Researcher: The target is a DUF222 domain-containing protein from Gordonia: MTGLAQRQEDLVRALVTGAPLPAGFDPTRLRAVEDALLRKRSGEVARHLPLLCAELGERRFTELFCAWARGRERGGSCADAGAFAAHLCADVAQGHA

The starting nanobody, numbered sequentially along its chain, is: EVQLLESGGGEVQPGGSLRLSCAASGFTVSTNFMSWYRQAPGKQREWVSTIIPGIGTIYAESVKGRFTISRDNAKNTLYLQMSSLRAEDTAVYYCAKILALRANSDYGGDAYWGQGTLVTVKP

Computed backbone of the complex, before any changes:
Amino acid sequence: MTGLAQRQEDLVRALVTGAPLPAGFDPTRLRAVEDALLRKRSGEVARHLPLLCAELGERRFTELFCAWARGRERGGSCADAGAFAAHLCADVAQGHA
Amino acid sequence: EVQLLESGGGEVQPGGSLRLSCAASGFTVSTNFMSWYRQAPGKQREWVSTIIPGIGTIYAESVKGRFTISRDNAKNTLYLQMSSLRAEDTAVYYCAKILALRANSDYGGDAYWGQGTLVTVKP
């Protein structure tokens, strides 16, 4: 593998698994890639929670999901939907008055 | 107007069972996220279980395998079947209709709450 191809692989691995950043990567560029991957995951999960997505709107659903999913290992989209819903329900318990 | 009335609480021995009911009015249970929460004395309110239209049911880890949430759409009523009860399950249990899950707004999340029903698990 070339050095560039290996560096790209290392970056994807870190983003997917939550592993530490590879040395030499720009944190700003890494954050942009992470955000894009999270938005893609959000779209997959939204198909399992259509009523929630309609209630919140697509933009808000994505914001909430990305905040929750950052740094978490990806599960299957159905399992992620259940875990995300549980997270939101637990937040209701805490209140934000 | 939305009203939630819990019942079925009481005293029970460890290992015992209780079924909580939540009679709802002013909205349709079957098309809403419906939840149970509980608050033990001196503790923060804790999520217990939710029934989600189109998905099914989800549970807090502490109650999985012991509690079952369900509903009766004809009676517009939510239930929580509690089994294998333990002392740490002692709490006031609240039925909740989830209004919105609004992170980063003026509300972190909104719900209508019932008045609660006390469950006491005595040693």

Modeller: All structures and binding effects here are computed predictions, not measurements.

Researcher: What would you anticipate from swapping the binder's threonine 50 to isoleucine in CDR2, with alanine 103 to aspartate and aspartate 106 to glutamine in CDR3?

Modeller: The starting design has no reliable pose, so its contacts are unknown. I expect a decline. The variant cannot be placed either, leaving the cause unclear.

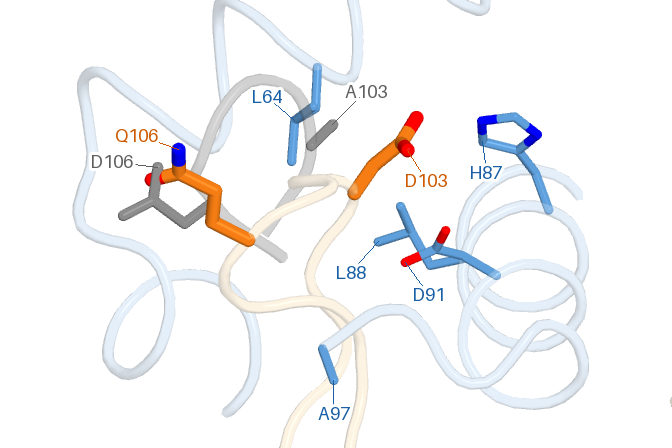
Alanine 103 to aspartate and aspartate 106 to glutamine near target Leu64, His87 and Asp91, with old side chains gray, new ones orange and target residues blue. Each close-up shows one of several predicted models, with close polar atoms joined by dashes; the discussion ignores those that don't recur across predictions.

Researcher: Might threonine 50 to tyrosine, with CDR3's leucine 99 to histidine and tyrosine 107 to leucine, bind more poorly than the start?

Modeller: Yes, poorer binding is expected, with no dependable pose to explain it.

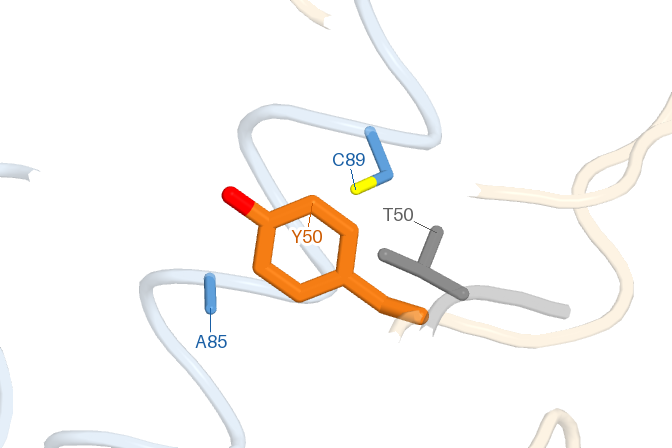
Threonine 50 to tyrosine, with target Ala85 and Cys89.

Researcher: If we swap glycine 108 to arginine in CDR3, do we lose affinity?

Modeller: No, predicted affinity is kept, but the pose stays uncertain. The start remains the running best.

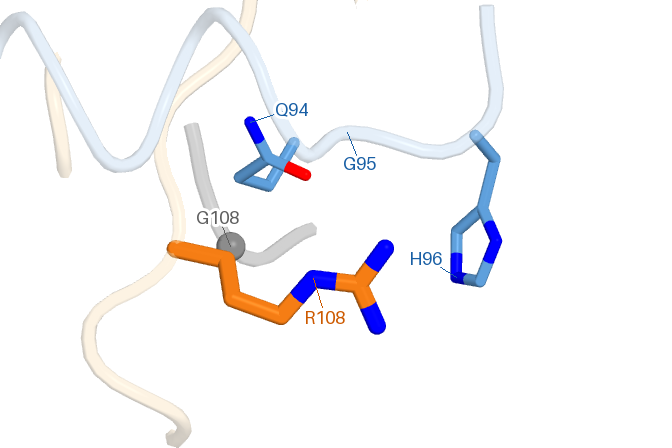
Glycine 108 to arginine, with target Gln94, Gly95 and His96.

Researcher: What is expected from CDR2's isoleucine 55 to proline, with CDR3's isoleucine 98 to glutamate and leucine 99 to aspartate?

Modeller: Likely impaired binding. Trading hydrophobic side chains for acids may be costly, but no trustworthy contacts confirm that.

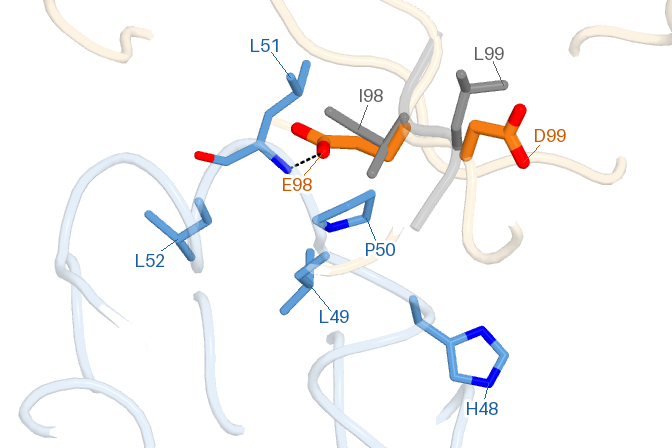
Isoleucine 98 to glutamate and leucine 99 to aspartate near target His48 through Leu52, with the old binder overlaid on the new pose.

Researcher: What would you anticipate from threonine 50 to leucine, isoleucine 52 to tryptophan and isoleucine 58 to lysine, all in CDR2?

Modeller: A predicted decline, again without a pose firm enough to interpret.

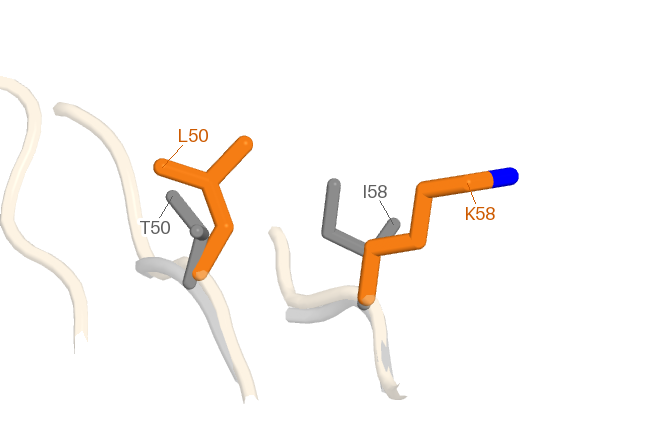
Threonine 50 to leucine and isoleucine 58 to lysine, with the old binder overlaid on the new pose and no target residue near enough to draw.

Researcher: Might phenylalanine 33 to asparagine, in CDR1, bind more poorly?

Modeller: No, modelled binding is similar and placement is still unresolved. The swap is not kept.

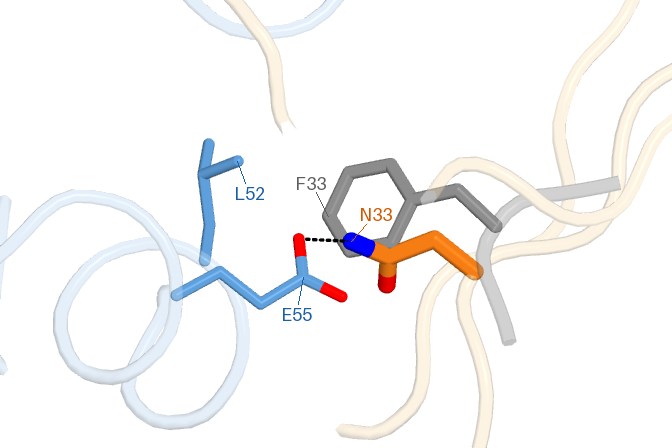
Phenylalanine 33 to asparagine, with target Leu52 and Glu55.

Researcher: Do we lose affinity with phenylalanine 33 to arginine and serine 35 to lysine in CDR1, plus isoleucine 58 to leucine?

Modeller: Yes, predicted affinity falls, and the uncertain pose offers no reason.

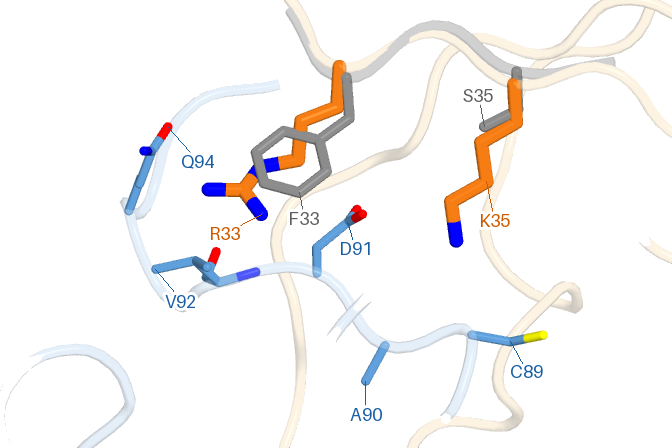
Phenylalanine 33 to arginine and serine 35 to lysine near target Cys89 through Val92, with the old binder overlaid on the new pose.

Researcher: How does phenylalanine 33 to tryptophan compare with the running best, still the start?

Modeller: Binding is predicted to improve, and the swap carries forward. A credible pose appears, with binder Trp33 against target Leu49, Leu52, Ala85 and Cys89. The larger ring probably spans this hydrophobic patch better than phenylalanine or a polar side chain can.

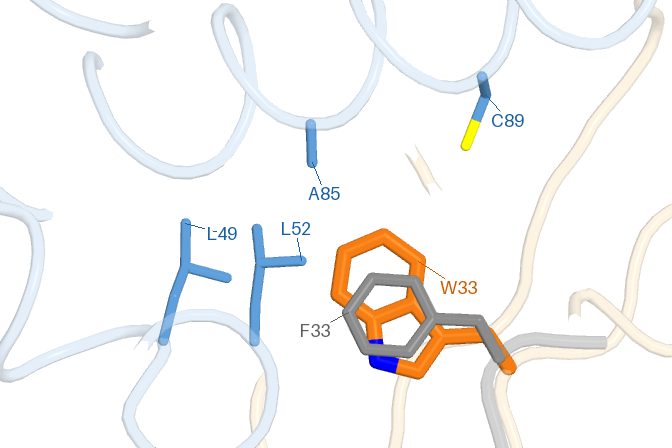
Phenylalanine 33 to tryptophan, with target Leu49, Leu52, Ala85 and Cys89.

Researcher: CDR3's Gly109 only grazes target Val92 and His96. What would you anticipate from glycine 109 to leucine?

Modeller: A large predicted improvement, giving a new running best. Leu109 rests on target Leu88 and the pose shifts: binder Ala100 meets target Glu55, while binder Leu101 leaves target Leu52 and Leu88. Leucine plausibly buries nonpolar surface that glycine cannot reach.

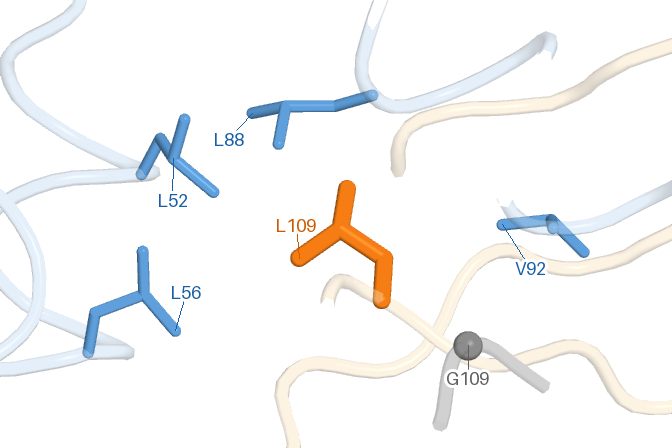
Glycine 109 to leucine, with target Leu52, Leu56, Leu88 and Val92.

Researcher: In CDR2, Thr50 lies against target Cys89, Pro53 brushes Leu51, and Ile58 covers Ala85 and Ala86. Might threonine 50 to tryptophan, proline 53 to isoleucine and isoleucine 58 to glutamate bind more poorly?

Modeller: Yes, far poorer binding is expected, and the pose becomes unreliable. Crowding at Cys89 or charge against the alanines could be responsible, but this step cannot separate the swaps.

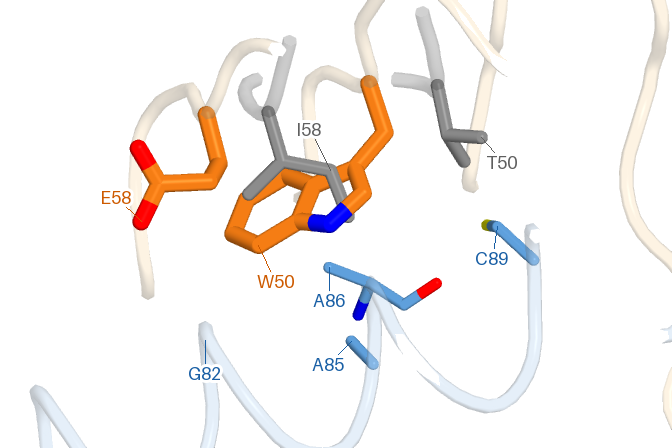
Threonine 50 to tryptophan and isoleucine 58 to glutamate, with target Gly82, Ala85, Ala86 and Cys89.

Researcher: Binder Tyr107 and Gly108 skim target Arg60 and Leu64, while Leu109 sits on Leu88. Do we lose affinity with tyrosine 107 to alanine, glycine 108 to tyrosine and leucine 109 to glutamine?

Modeller: Yes, predicted affinity falls sharply. None of the new residues holds a lasting contact, although binder Ile55 gains packing on target His48. Losing leucine's hydrophobic contact is a likely contributor.

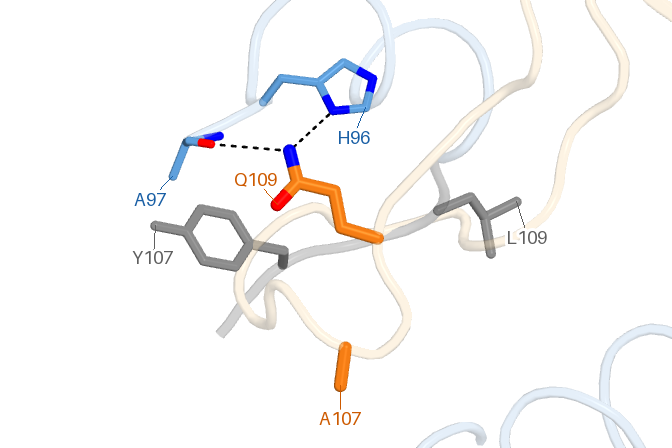
Leucine 109 to glutamine and tyrosine 107 to alanine near target His96 and Ala97, with the old binder overlaid on the new pose.

Researcher: What is expected from proline 53 to valine alone, given proline's marginal contact with target Leu51?

Modeller: Binding is likely comparable, so the running best stands. Valine settles against Leu51, binder Ile55 meets target Leu49 and Ala81, and binder Arg102 hydrogen-bonds to target Glu55's backbone. Why these additions bring no benefit is unclear.

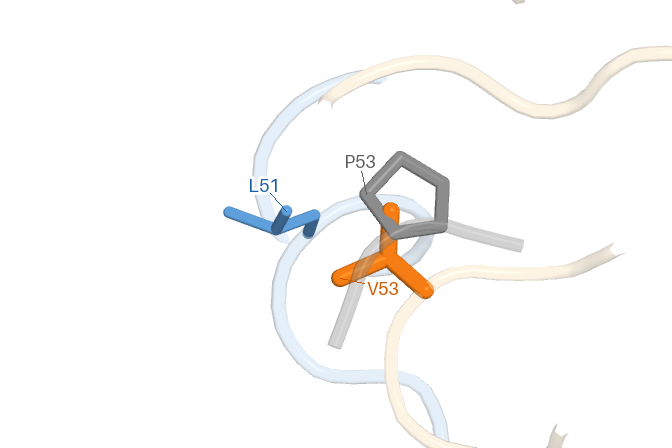
Proline 53 to valine, with target Leu51.

Researcher: Binder Ile55 grazes target His48, Ala100 contacts Glu55 and Leu56, and Tyr107 skims Arg60 and Leu64. What would you anticipate from isoleucine 55 to valine, alanine 100 to isoleucine and tyrosine 107 to glycine?

Modeller: A predicted improvement, and all three carry forward. In CDR3, Ile100 adds target Leu52 to alanine's contacts, while Gly107 lightly touches Arg60, Leu64, Leu88 and Asp91. Val55 still grazes His48. Binder Arg102 gains target Leu56, and Leu109 gains Cys89. Fuller hydrophobic packing may explain it, though no swap can take sole credit.

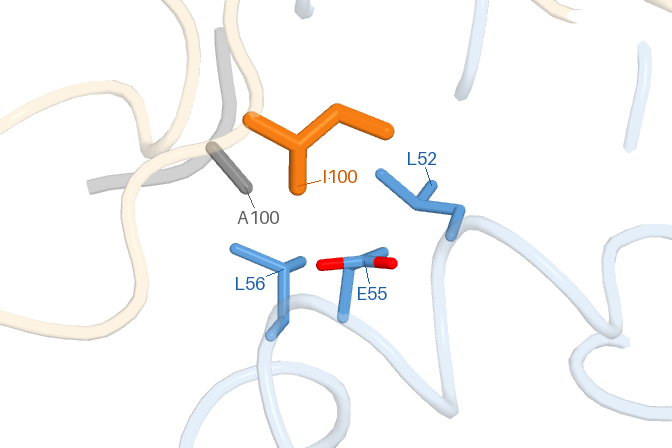
Alanine 100 to isoleucine, with target Leu52, Glu55 and Leu56.

Researcher: Leu109 now presses against target Leu88 and Cys89. Might reverting leucine 109 to glycine weaken binding?

Modeller: Yes, much poorer binding is expected. Glycine merely brushes target Val92. Binder Ile98 picks up Val92, but Ile100 and Arg102 both lose target Leu56. The leucine stays, and probably braces the loop as well as making its own contacts.

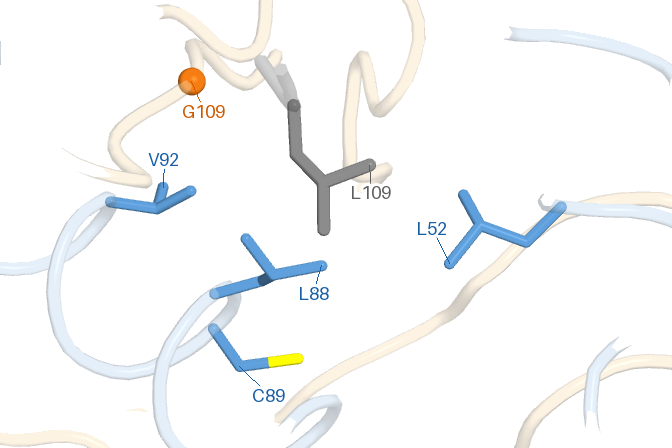
Leucine 109 to glycine, with target Leu52, Leu88, Cys89 and Val92.

Researcher: In CDR3, Arg102 leans on target Leu56, Asp106 skims Arg60 and Leu64, and Asp110 packs and hydrogen-bonds with His96. Do we lose affinity with arginine 102 to glycine, aspartate 106 to arginine and aspartate 110 to serine?

Modeller: No, predicted affinity holds, though the swaps are not kept. Gly102 only grazes target Leu56 and Arg60, Ser110 brushes Val92, and Arg106's backbone hydrogen-bonds to Arg60. The lost contacts may be minor, or offset by that bond.

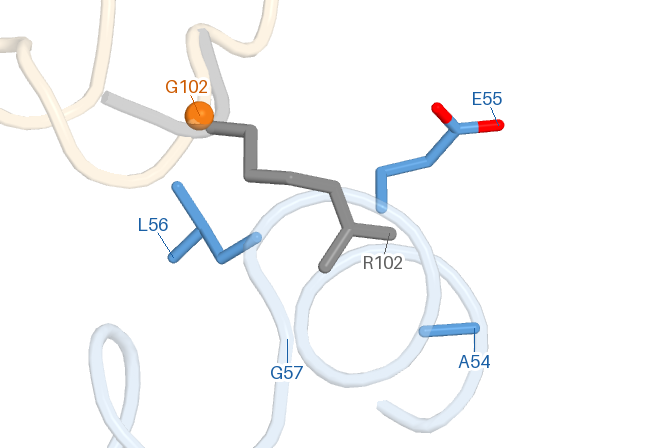
Arginine 102 to glycine, with target Ala54, Glu55, Leu56 and Gly57.

Researcher: What is expected from aspartate 110 to serine alone, at that contact with target His96?

Modeller: Binding is likely comparable to the running best, which stands. Serine gives up His96 and just reaches Val92. Binder Arg102 leaves target Leu56, while Gly107's backbone hydrogen-bonds to Arg60. The His96 bond seems dispensable, perhaps because water can replace it.

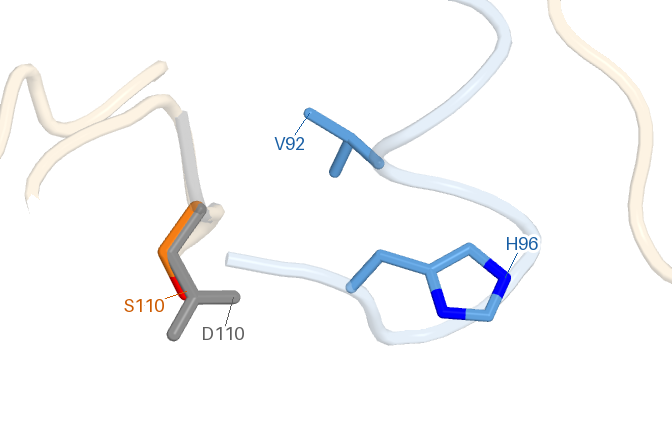
Aspartate 110 to serine, with target Val92 and His96.

Researcher: CDR3's Ser105 hydrogen-bonds through its backbone to target Arg60. What would you anticipate from serine 105 to aspartate?

Modeller: Essentially no predicted change, so serine stays. Aspartate keeps the bond, probably because it needs no particular side chain. Again binder Gly107 gains a backbone bond to Arg60, and Arg102 loses target Leu56.

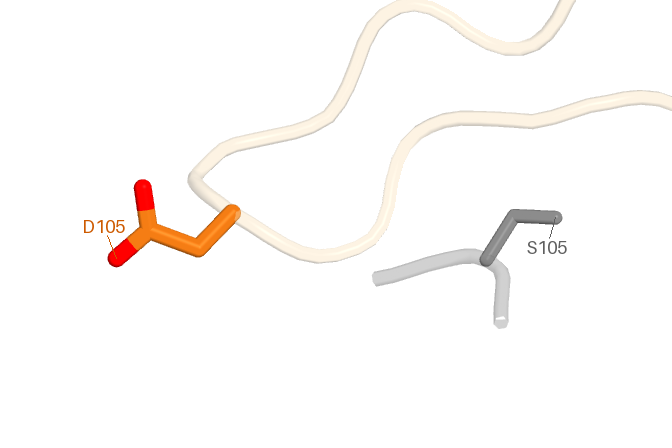
Serine 105 to aspartate, with the old binder overlaid on the new pose and no target residue near enough to draw.

Researcher: Which design is best overall?

Modeller: The one carrying Trp33, Val55, Ile100, Gly107 and Leu109, confidently posed and predicted to bind far better than the start: EVQLLESGGGEVQPGGSLRLSCAASGFTVSTNWMSWYRQAPGKQREWVSTIIPGVGTIYAESVKGRFTISRDNAKNTLYLQMSSLRAEDTAVYYCAKILILRANSDGGLDAYWGQGTLVTVKP

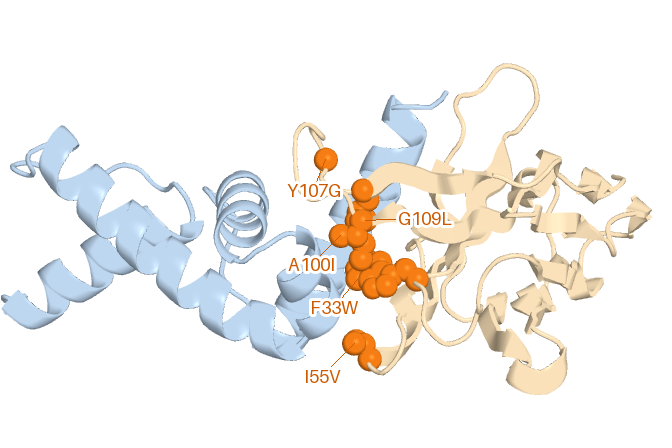
The final complex, with the target pale blue, the binder pale orange and side chains that differ from the start as orange spheres.

Researcher: What does this target want from a binder?

Modeller: The predictions favor hydrophobic cover for its helices. The clearest cases are tryptophan at binder position 33, over target Leu52, Ala85 and Cys89, and leucine at 109, over Leu88 and Cys89. A branched hydrophobic residue at 100 appears to suit Leu52 and Leu56, though it is never tested alone.

The binder's unchanged framework aromatics extend that surface. Tyr37 covers target Cys89, Val92 and Ala93 and hydrogen-bonds to Cys89's backbone, Trp47 covers Ala86, Cys89 and Ala90, and Trp113 meets Val92 and His96. The binder's polar positions 102, 105, 106 and 110 look more tolerant.

The predictions favor keeping compact threonine at 50 and nonpolar isoleucine at 58, since every step altering them fares worse, albeit always with several swaps together. Above all, they argue against glycine at 109, and probably against a polar side chain there too.